Designing a Small Helical Binder for a LuxR-Family Regulator

The target is a transcriptional regulator of the LuxR family from Bifidobacterium gallicum, and the sequence below may be only one domain of it. LuxR-family proteins typically bind DNA and control gene expression.

Target sequence: MGMADTMAMRIALIEHDAFAAHMLLHLLNKTFPHAQVDSYTGRESNLIRRIAQDSYDVVVACMELDLFTGPGLCAAFRKLNDHTPLLGITSYPAHRYEHVLRQCGAQGLVSKNEPKKLLAAVASTAQHRVMHGFTQPYQAHHDLLQRRTLHRNLSAREATVLHLFMQYGNNSKAIGRDLHIHPETARKHLQNIRRKLGVADLTELRTVASNYDLELA

The binder is a minibinder of 69 residues, built from three helices and a loop-like tail.

Starting design: MDKEVKKFFKKGFKEKAKKDGKKVTEEEIDNQVEFAYQMLVAITGTDNPKIIIKKFKEFYKLGEEDLKQ

Here is the predicted structure of the unmutated complex.
């Protein structure tokens, strides 16, 4: 508790479920008695901009929200803010979100079912520590802006090919048929898309592409 | 987790889902039950079934009051 006494910090908690929010608030206030914890449902107007422009020491965001996907909220927040630590929390097994969230600007991810680990992660993340596989806010911000720039540089044909890839997978014949182009041309579009999005293989492309619309919103 | 607590929590979350007009899977209910249990044990410092159930009711009522606003 000596460390908690010196941590006069501001916490933003984004949790859509009121029951869950009350339990989390109680636990956070009990553990960090000098912290100010602001609770948000995730349905507030201009939420991401408001939190990004404020002076929070850590943002704790639930991955299960009504108006956002958790990864989508994280990416949108990180695009607007290059310094505030962001910790994801989830009631599902953490590995479900871990790969995607590492690419969406967060500094960590923990299970809501492990309160001791959650509290430790809030404290360590507020102190600018980063969980394995995640990056610091400045680096995550730059990575996201570079990736979004590459998305914006997709040609109209490439955007259509990416959409068809989500439908047909690596079936260049089906993609080519729908676009009235040779399968080899469809393959080259997929290669260019992978290069522009900075992904190594088709598994990673599918993961990045599934977040494409959320990042453009 | 005590069987009485699990049964009570399951009933509570199923009632909540019904009030909210939400369709929930058994897996979702089980996740919510586990979350509530772990949080309430951490909050109270005990796994005593009577204390845990009492605290569940307190937080459930607080959550219901927020939804009315």
């Amino acid at each position: 508790m000596g460390m908690a006494d010196t941590m006069a910090m501001r916490i933003a908690l984004i949790e859509h479920d009121a029951f869950a929010a009350h339990m989390l608030l109680h636990l956070l206030n009990k553990t960090f008695p000098h912290a100010q914890v602001d609770s948000y449902t995730g349905r507030e107007s201009n939420l991401i901009r408001r939190i990004a422009q404020d002076s929070y020491d850590v943002v704790v965001a639930c991955m299960e929200l009504d108006l956002f996907t958790g990864p989508g909220l994280c990416a949108a927040f990180r695009k607007l803010n290059d310094h505030t630590p962001l910790l994801g929390i989830t009631s599902y097994p953490a590995h479900r979100y871990e790969h995607v969230l590492r690419q969406c600007g967060a500094q960590g991810l923990v299970s809501k079912n492990e309160p001791k680990k959650l509290l430790a992660a809030v404290a360590s993340t507020a102190q600018h520590r980063v969980m394995h596989g995640f990056t610091q806010p400045y680096q995550a911000h730059h990575d996201l802006l570079q990736r979004r720039t590459l998305h914006r540089n997709l040609s109209a044909r490439e955007a259509t090919v990416l959409h068809l890839f989500m439908q047909y997978g690596n079936n260049s014949k089906a993609i080519g048929r729908d676009l009235h182009i040779h399968p080899e041309t469809a393959r080259k579009h997929l290669q260019n898309i992978r290069r522009k999005l900075g992904v190594a293989d088709l598994t990673e492309l599918r993961t990045v592409a599934s977040n494409y619309d959320l990042e453009l919103a | 987790m005590d069987k009485e607590v699990k049964k009570f929590f399951k009933k509570g979350f199923k009632e909540k889902a019904k009030k909210d007009g939400k369709k929930v899977t058994e897996e979702e209910i089980d996740n919510q039950v586990e979350f509530a249990y772990q949080m309430l044990v951490a909050i109270t410092g005990t796994d005593n079934p009577k204390i845990i159930i009492k605290k569940f009711k307190e937080f459930y009522k607080l959550g219901e009051e927020d939804l009315k606003q």

All the structures here are models, and every shift in binding is a computed estimate, not a laboratory result. In the starting model, the binder covered a largely greasy patch on the target, formed by F19, M23, L24 and L27, with H22 and H26 among them. Charged and polar residues bordered it: D17, K30, S91, K112 and N113, with Y92 and P115 close by. Helix 2 of the binder supplied most of the contacts, through E28, E34, F35, Q38, M39, L40, A42 and I43. F13 and K16 reached over from helix 1, F56 and F59 from helix 3, and L62 and D66 from the tail. Each variant below was built on the parent, the best design so far.

1. The first variant carried the mutations E34N and A36F, both in helix 2. In the parent, E34 lay against the target's N113, while A36 only grazed M23. Predicted affinity fell sharply, and the parent was kept. N34 had little more than a glancing contact with N113. F36 did gain contact with F19 and M23, but F13 lost its place on F19, and the salt bridge between K16 and the target's D17 disappeared. A likely reason is that a large ring in place of a small alanine displaced its neighbours, though the two mutations were not separated.

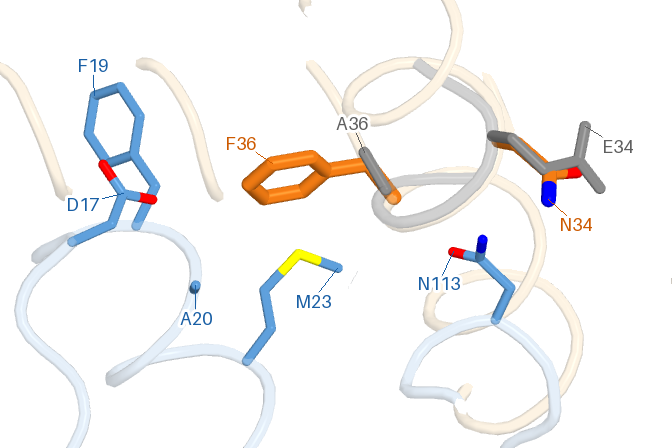
The mutations A36F and E34N, with the old side chains in gray, the new ones in orange, and the target's D17, F19, A20, M23 and N113 in blue. In every panel, a dashed line is a polar contact in that particular model; the text follows the consensus of the predictions, so the two can differ.

2. The next variant combined F56M in helix 3 with L62D in the tail. F56 rested on the target's F19, and L62 on H22. The variant was predicted to bind much worse, so the parent stayed. Both new residues still touched the same partners, but the K16 salt bridge to D17 was gone, as was the hydrogen bond from the binder's D66 to H22. Perhaps the charged aspartate suited the tail less well than greasy leucine, but the model cannot say which mutation did the harm.

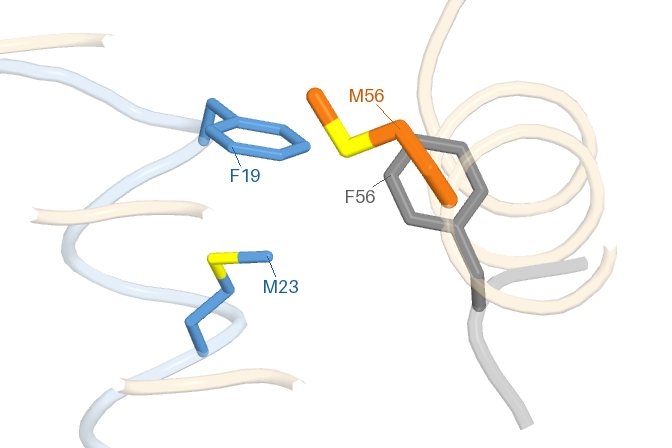
The mutation F56M beside the target's F19 and M23.

3. Q32G and M39F, both in helix 2, came next. Q32 had no steady contact with the target, whereas M39 sat among M23, L24, L27 and P115. The modelled interface deteriorated badly, and the parent was retained. The binder was no longer placed reliably on the target, so no new contacts can be read. Glycine tends to loosen helices, which may have contributed, but the effect of the phenylalanine cannot be told apart from it.

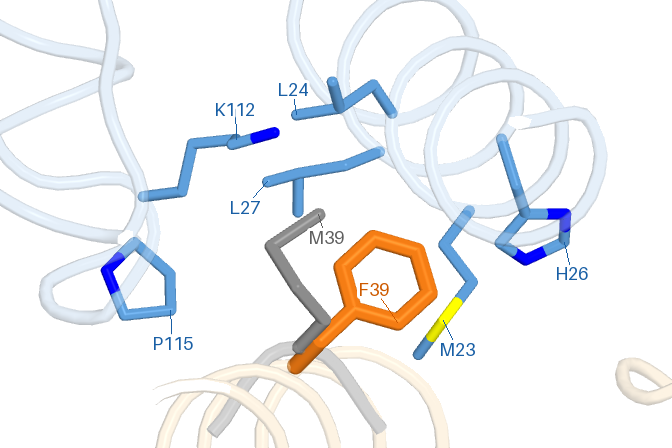
The mutation M39F near the target's M23, L24, H26, L27, K112 and P115.

4. This variant paired F13L in helix 1 with K61D in helix 3. F13 lay on the target's F19, and K61 touched nothing steadily. Predicted affinity rose, and the variant became the new parent, carrying both mutations forward. L13 kept the contact with F19, and A36 now met F19 as well. D61 still had no steady partner, and the binder's D20 came close to the like-charged D17, which should not help. Leucine is smaller than phenylalanine but still greasy, so it plausibly suited F19; even so, the contacts explain the gain only in part, and K61D may have shared in it.

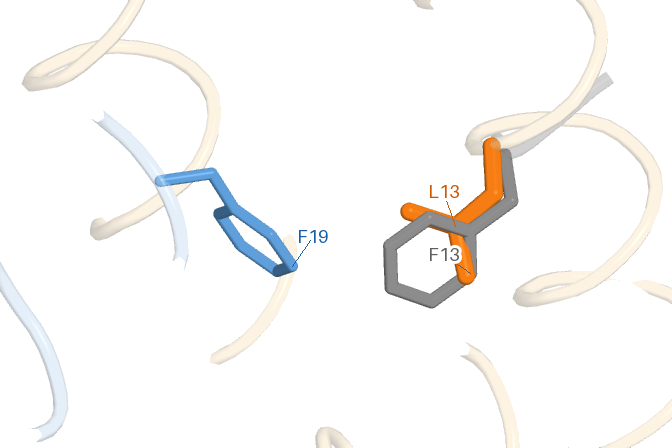
The mutation F13L at the target's F19.

5. A36Y in helix 2 was joined with F59Y in helix 3. In the parent, A36 touched F19, and F59 was surrounded by F19, H22, M23 and H26. The variant scored far below the parent, which was kept. Y36 formed a hydrogen bond to D17 and touched F19 and M23, while Y59 lost H26. L67 gained contact with A18, but L13 came away from F19 and K16 lost its salt bridge to D17. The bulk of Y36 may have cost more than its new hydrogen bond returned, though F59Y could also be to blame.

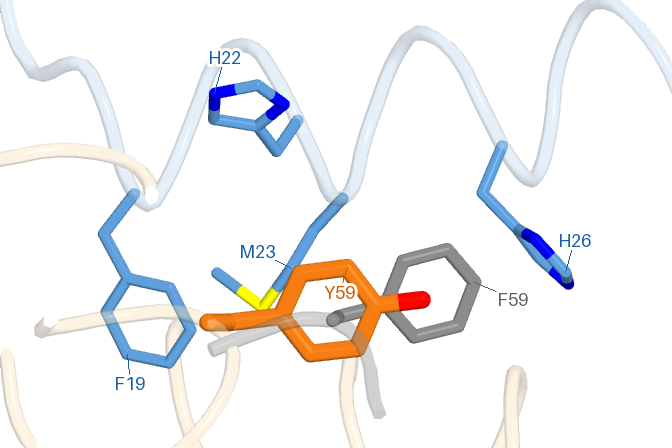
The mutation F59Y among the target's F19, H22, M23 and H26.

6. Here the mutations were E34Q and F35L, neighbours in helix 2. E34 lay against N113; F35 touched A20, M23, L24 and K112, and its backbone hydrogen-bonded to N113. Predicted affinity was essentially unchanged, so the parent stayed in place. Q34 merely brushed N113. L35 kept the backbone bond but had shifted to S91 and K112. Salt bridges from K22 to the target's D66 and from E27 to R96 were lost, as was the contact between N31 and Y92. That so much could change at no predicted cost suggests that neither the charge at 34 nor the aromatic ring at 35 was essential.

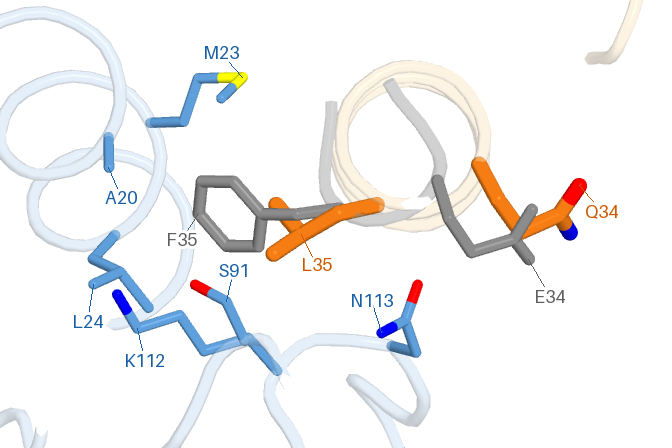
The mutations F35L and E34Q near the target's A20, M23, L24, S91, K112 and N113.

7. N31E in helix 2 was tested with F59Y in helix 3. N31 rested on Y92, and F59 sat on F19, H22, M23 and H26. The result was a steep drop in predicted affinity, and the parent held. E31 left Y92 and only skimmed S91 and N113, and E27 lost its salt bridge to R96. Y59 kept all its partners and added a hydrogen bond to H26. The lost pairing of opposite charges at R96 may have contributed, but the two mutations cannot be weighed separately.

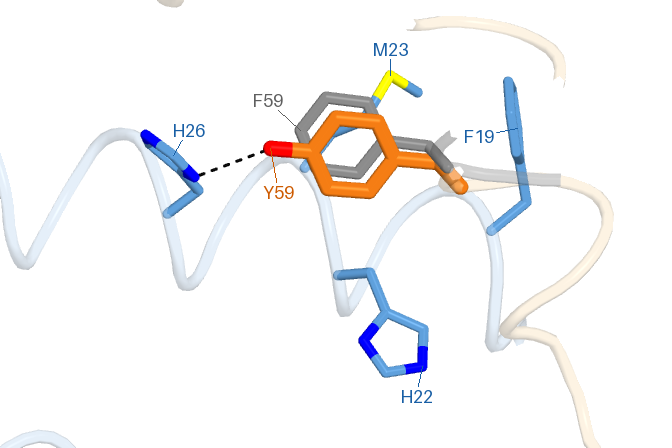
The mutation F59Y with the target's F19, H22, M23 and H26.

8. F56W in helix 3 came with G63L in the tail. F56 lay on F19, and G63 lightly grazed A18, F19 and H22. The variant was predicted to bind much worse, leaving the parent unchanged. W56 still met F19, and L63 made fuller contact with A18, F19 and H22, yet L62 lost H22, and A36 moved from F19 to M23. Larger side chains added contact without predicted benefit; perhaps they crowded the residues around them.

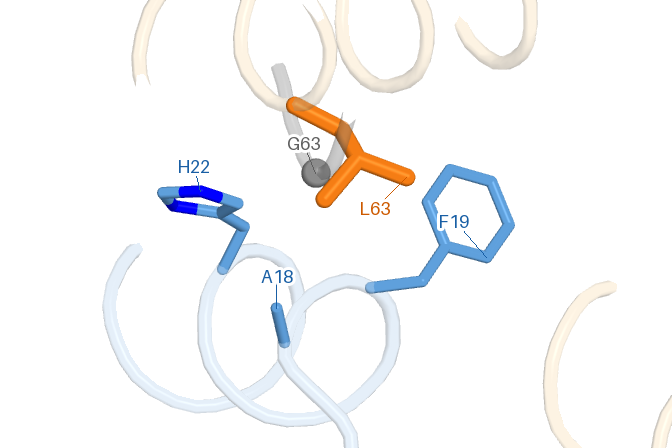
The mutation G63L beside the target's A18, F19 and H22.

9. The mutations were K19Q in helix 1 and A42G in helix 2. K19 had no steady contact, while A42 sat on the target's P115. Predicted affinity was far lower, and the parent remained. Q19 was likewise without a partner, and G42 left P115, only skirting L27 and K30. Glycine has no side chain to fill the space and makes a helix more flexible, so A42G is the likelier cause, though this was not isolated.

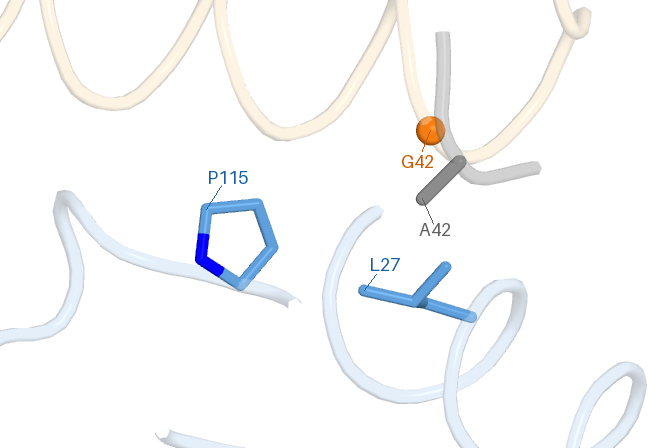
The mutation A42G near the target's L27 and P115.

10. F35L returned, this time with A36W. F35 touched A20, M23, L24 and K112, with its backbone bonded to N113, and A36 touched F19. The modelled interface deteriorated greatly, so the parent was kept. L35 again lay on S91 and K112 with its backbone bond intact. W36 covered F19 and M23, but L13 lost F19 and K22 lost its salt bridge to the target's D66. Since F35L had been tolerated alongside E34Q, suspicion falls on the bulky tryptophan, without proof.

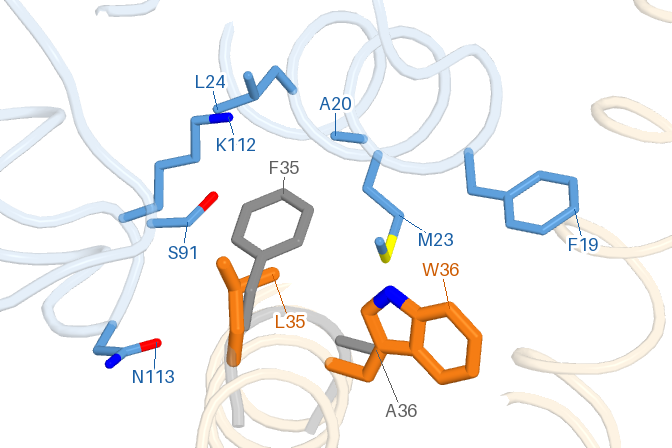
The mutations F35L and A36W near the target's F19, A20, M23, L24, S91, K112 and N113.

11. N31V and I43V both altered helix 2. N31 rested on Y92; I43 nestled against M23, H26 and L27, with a backbone hydrogen bond to K30. This variant scored far below the parent, which stayed. V31 touched both S91 and Y92, and V43 kept its greasy partners but lost the bond to K30. Farther away, L13 left F19 and the salt bridge between K16 and D17 broke. Losing that pairing of opposite charges may be part of the explanation, but the local contacts alone do not account for so large a fall.

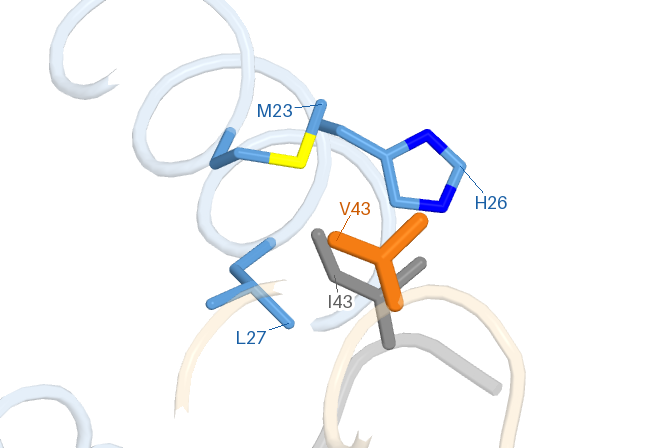
The mutation I43V beside the target's M23, H26 and L27.

12. L13V in helix 1 was combined with A42V in helix 2. L13 lay on F19, and A42 on P115. Predicted affinity dropped heavily, and the parent was retained. V13 had no steady contact, while V42 reached L27, P115 and K116. K22 also lost its salt bridge to the target's D66. The shorter valine probably could not replace leucine at F19, though A42V may have done harm too, despite its added contacts.

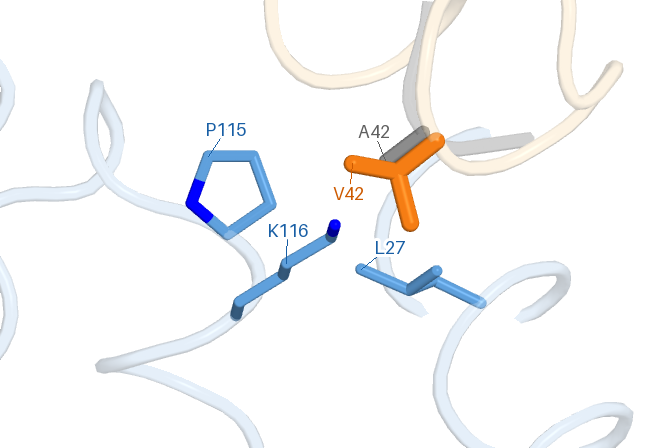
The mutation A42V near the target's L27, P115 and K116.

13. F35N in helix 2 was paired with Y60L in helix 3. F35 touched A20, M23, L24 and K112, with its backbone bonded to N113, and Y60 lay on F19. The variant was predicted to bind better, so both mutations passed into a new parent. N35 gave up the greasy contacts, but its side chain hydrogen-bonded to S91, including that residue's backbone, and to N113; it also touched S91 and K112, and its own backbone bond to N113 remained. L60 stayed on F19. Elsewhere, M39 met K112, G63 made a backbone hydrogen bond to H22, and E64 reached T41, while the binder's D66 let go of H22. Polar asparagine plausibly suits these polar neighbours, but Y60L may share the credit.

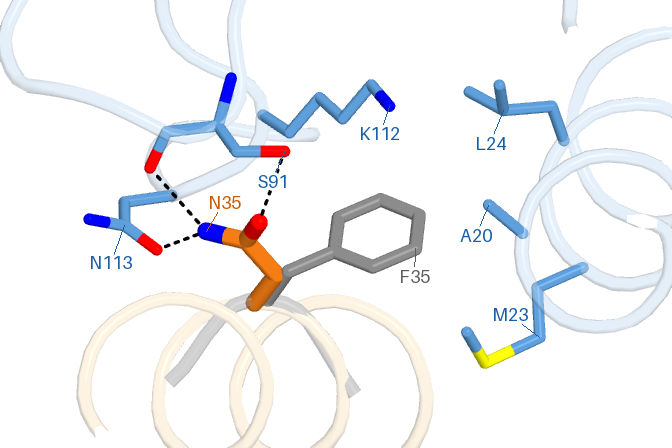
The mutation F35N near the target's A20, M23, L24, S91, K112 and N113.

14. L13Y in helix 1 and A42P in helix 2 followed. L13 lay on F19, and A42 on P115. Predicted affinity plunged, and the parent was kept. Y13 still met F19. P42 touched L27 and made a backbone hydrogen bond to K30, but lost P115, while K16 and A36 both left F19. Proline fits poorly within a helix, a probable cause, although L13Y was not tested separately.

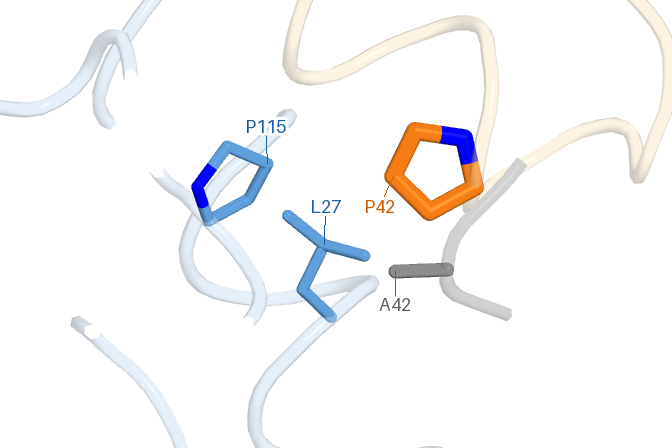
The mutation A42P beside the target's L27 and P115.

15. M39Q in helix 2 was made with F59V in helix 3. M39 touched M23, L24, L27 and K112; F59 sat on F19, H22, M23 and H26. The variant was predicted to bind far worse, and the parent stood. Q39 kept M23 and L27, and its side chain hydrogen-bonded to the backbone of K112. V59 kept only F19 and H22. In the tail, G63 lost its bond to H22, and E64 lost both T41 and its salt bridge to R43. Together the mutations left less greasy surface at the centre of the site, which may explain the fall.

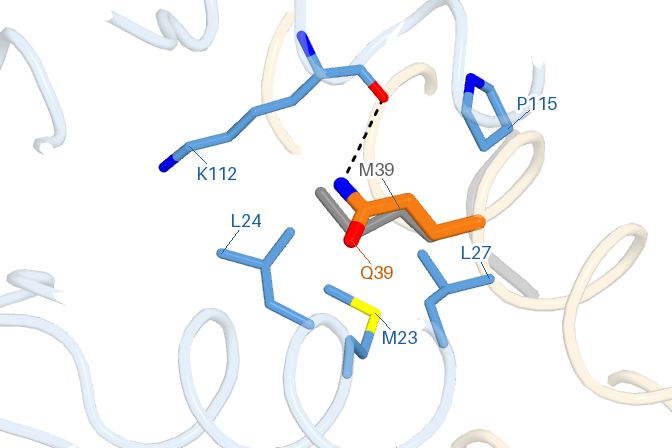
The mutation M39Q near the target's M23, L24, L27, K112 and P115.

The best design overall was therefore the variant from paragraph 13, which carried F13L, K61D, F35N and Y60L and was predicted to bind better than the starting design.

Final design: MDKEVKKFFKKGLKEKAKKDGKKVTEEEIDNQVENAYQMLVAITGTDNPKIIIKKFKEFLDLGEEDLKQ

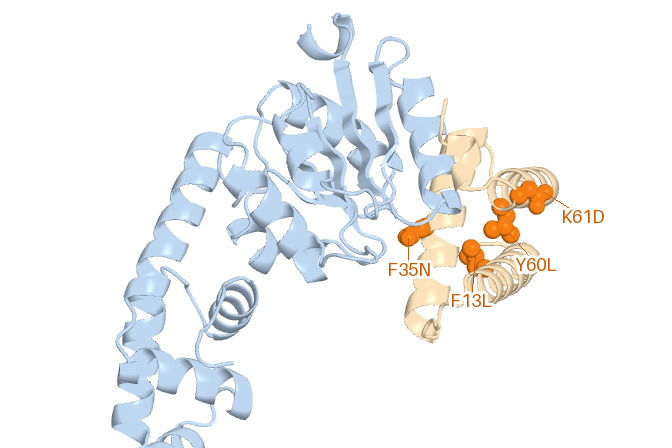
The whole final complex, with the target in pale blue, the binder in pale orange, and the side chains that differ from the start as orange spheres.

What this target wants from a binder, as far as the predictions favor anything, is a greasy core with a polar, charged rim. In the core, M39 and I43 of helix 2 met M23 and L27, while F59 and F56 of helix 3 covered F19. Every replacement tried at these four positions came with a large predicted loss, so keeping them is the safer choice, although each was tested beside another mutation. At position 13, leucine is favored against F19; valine and tyrosine appeared only in much poorer variants.

Helix 2 also needs small residues where it runs close to the target. Phenylalanine, tyrosine and tryptophan at position 36 all accompanied steep predicted losses, as did glycine, valine and proline at 42, so alanine is favored at both. More contact was not in itself a benefit.

At the rim, chemistry should match the neighbours. Asparagine at 35 suits S91 and N113, while leucine there was tolerated in one pairing. K16 opposite D17, K22 opposite the target's D66, E27 opposite R96 and E64 opposite R43 pair unlike charges and seem worth preserving, though none was mutated directly. N31, beside Y92, is also best left alone, since glutamate and valine both came with large predicted losses. Because the mutations were made in pairs, these lessons are leads to test one at a time, not settled rules.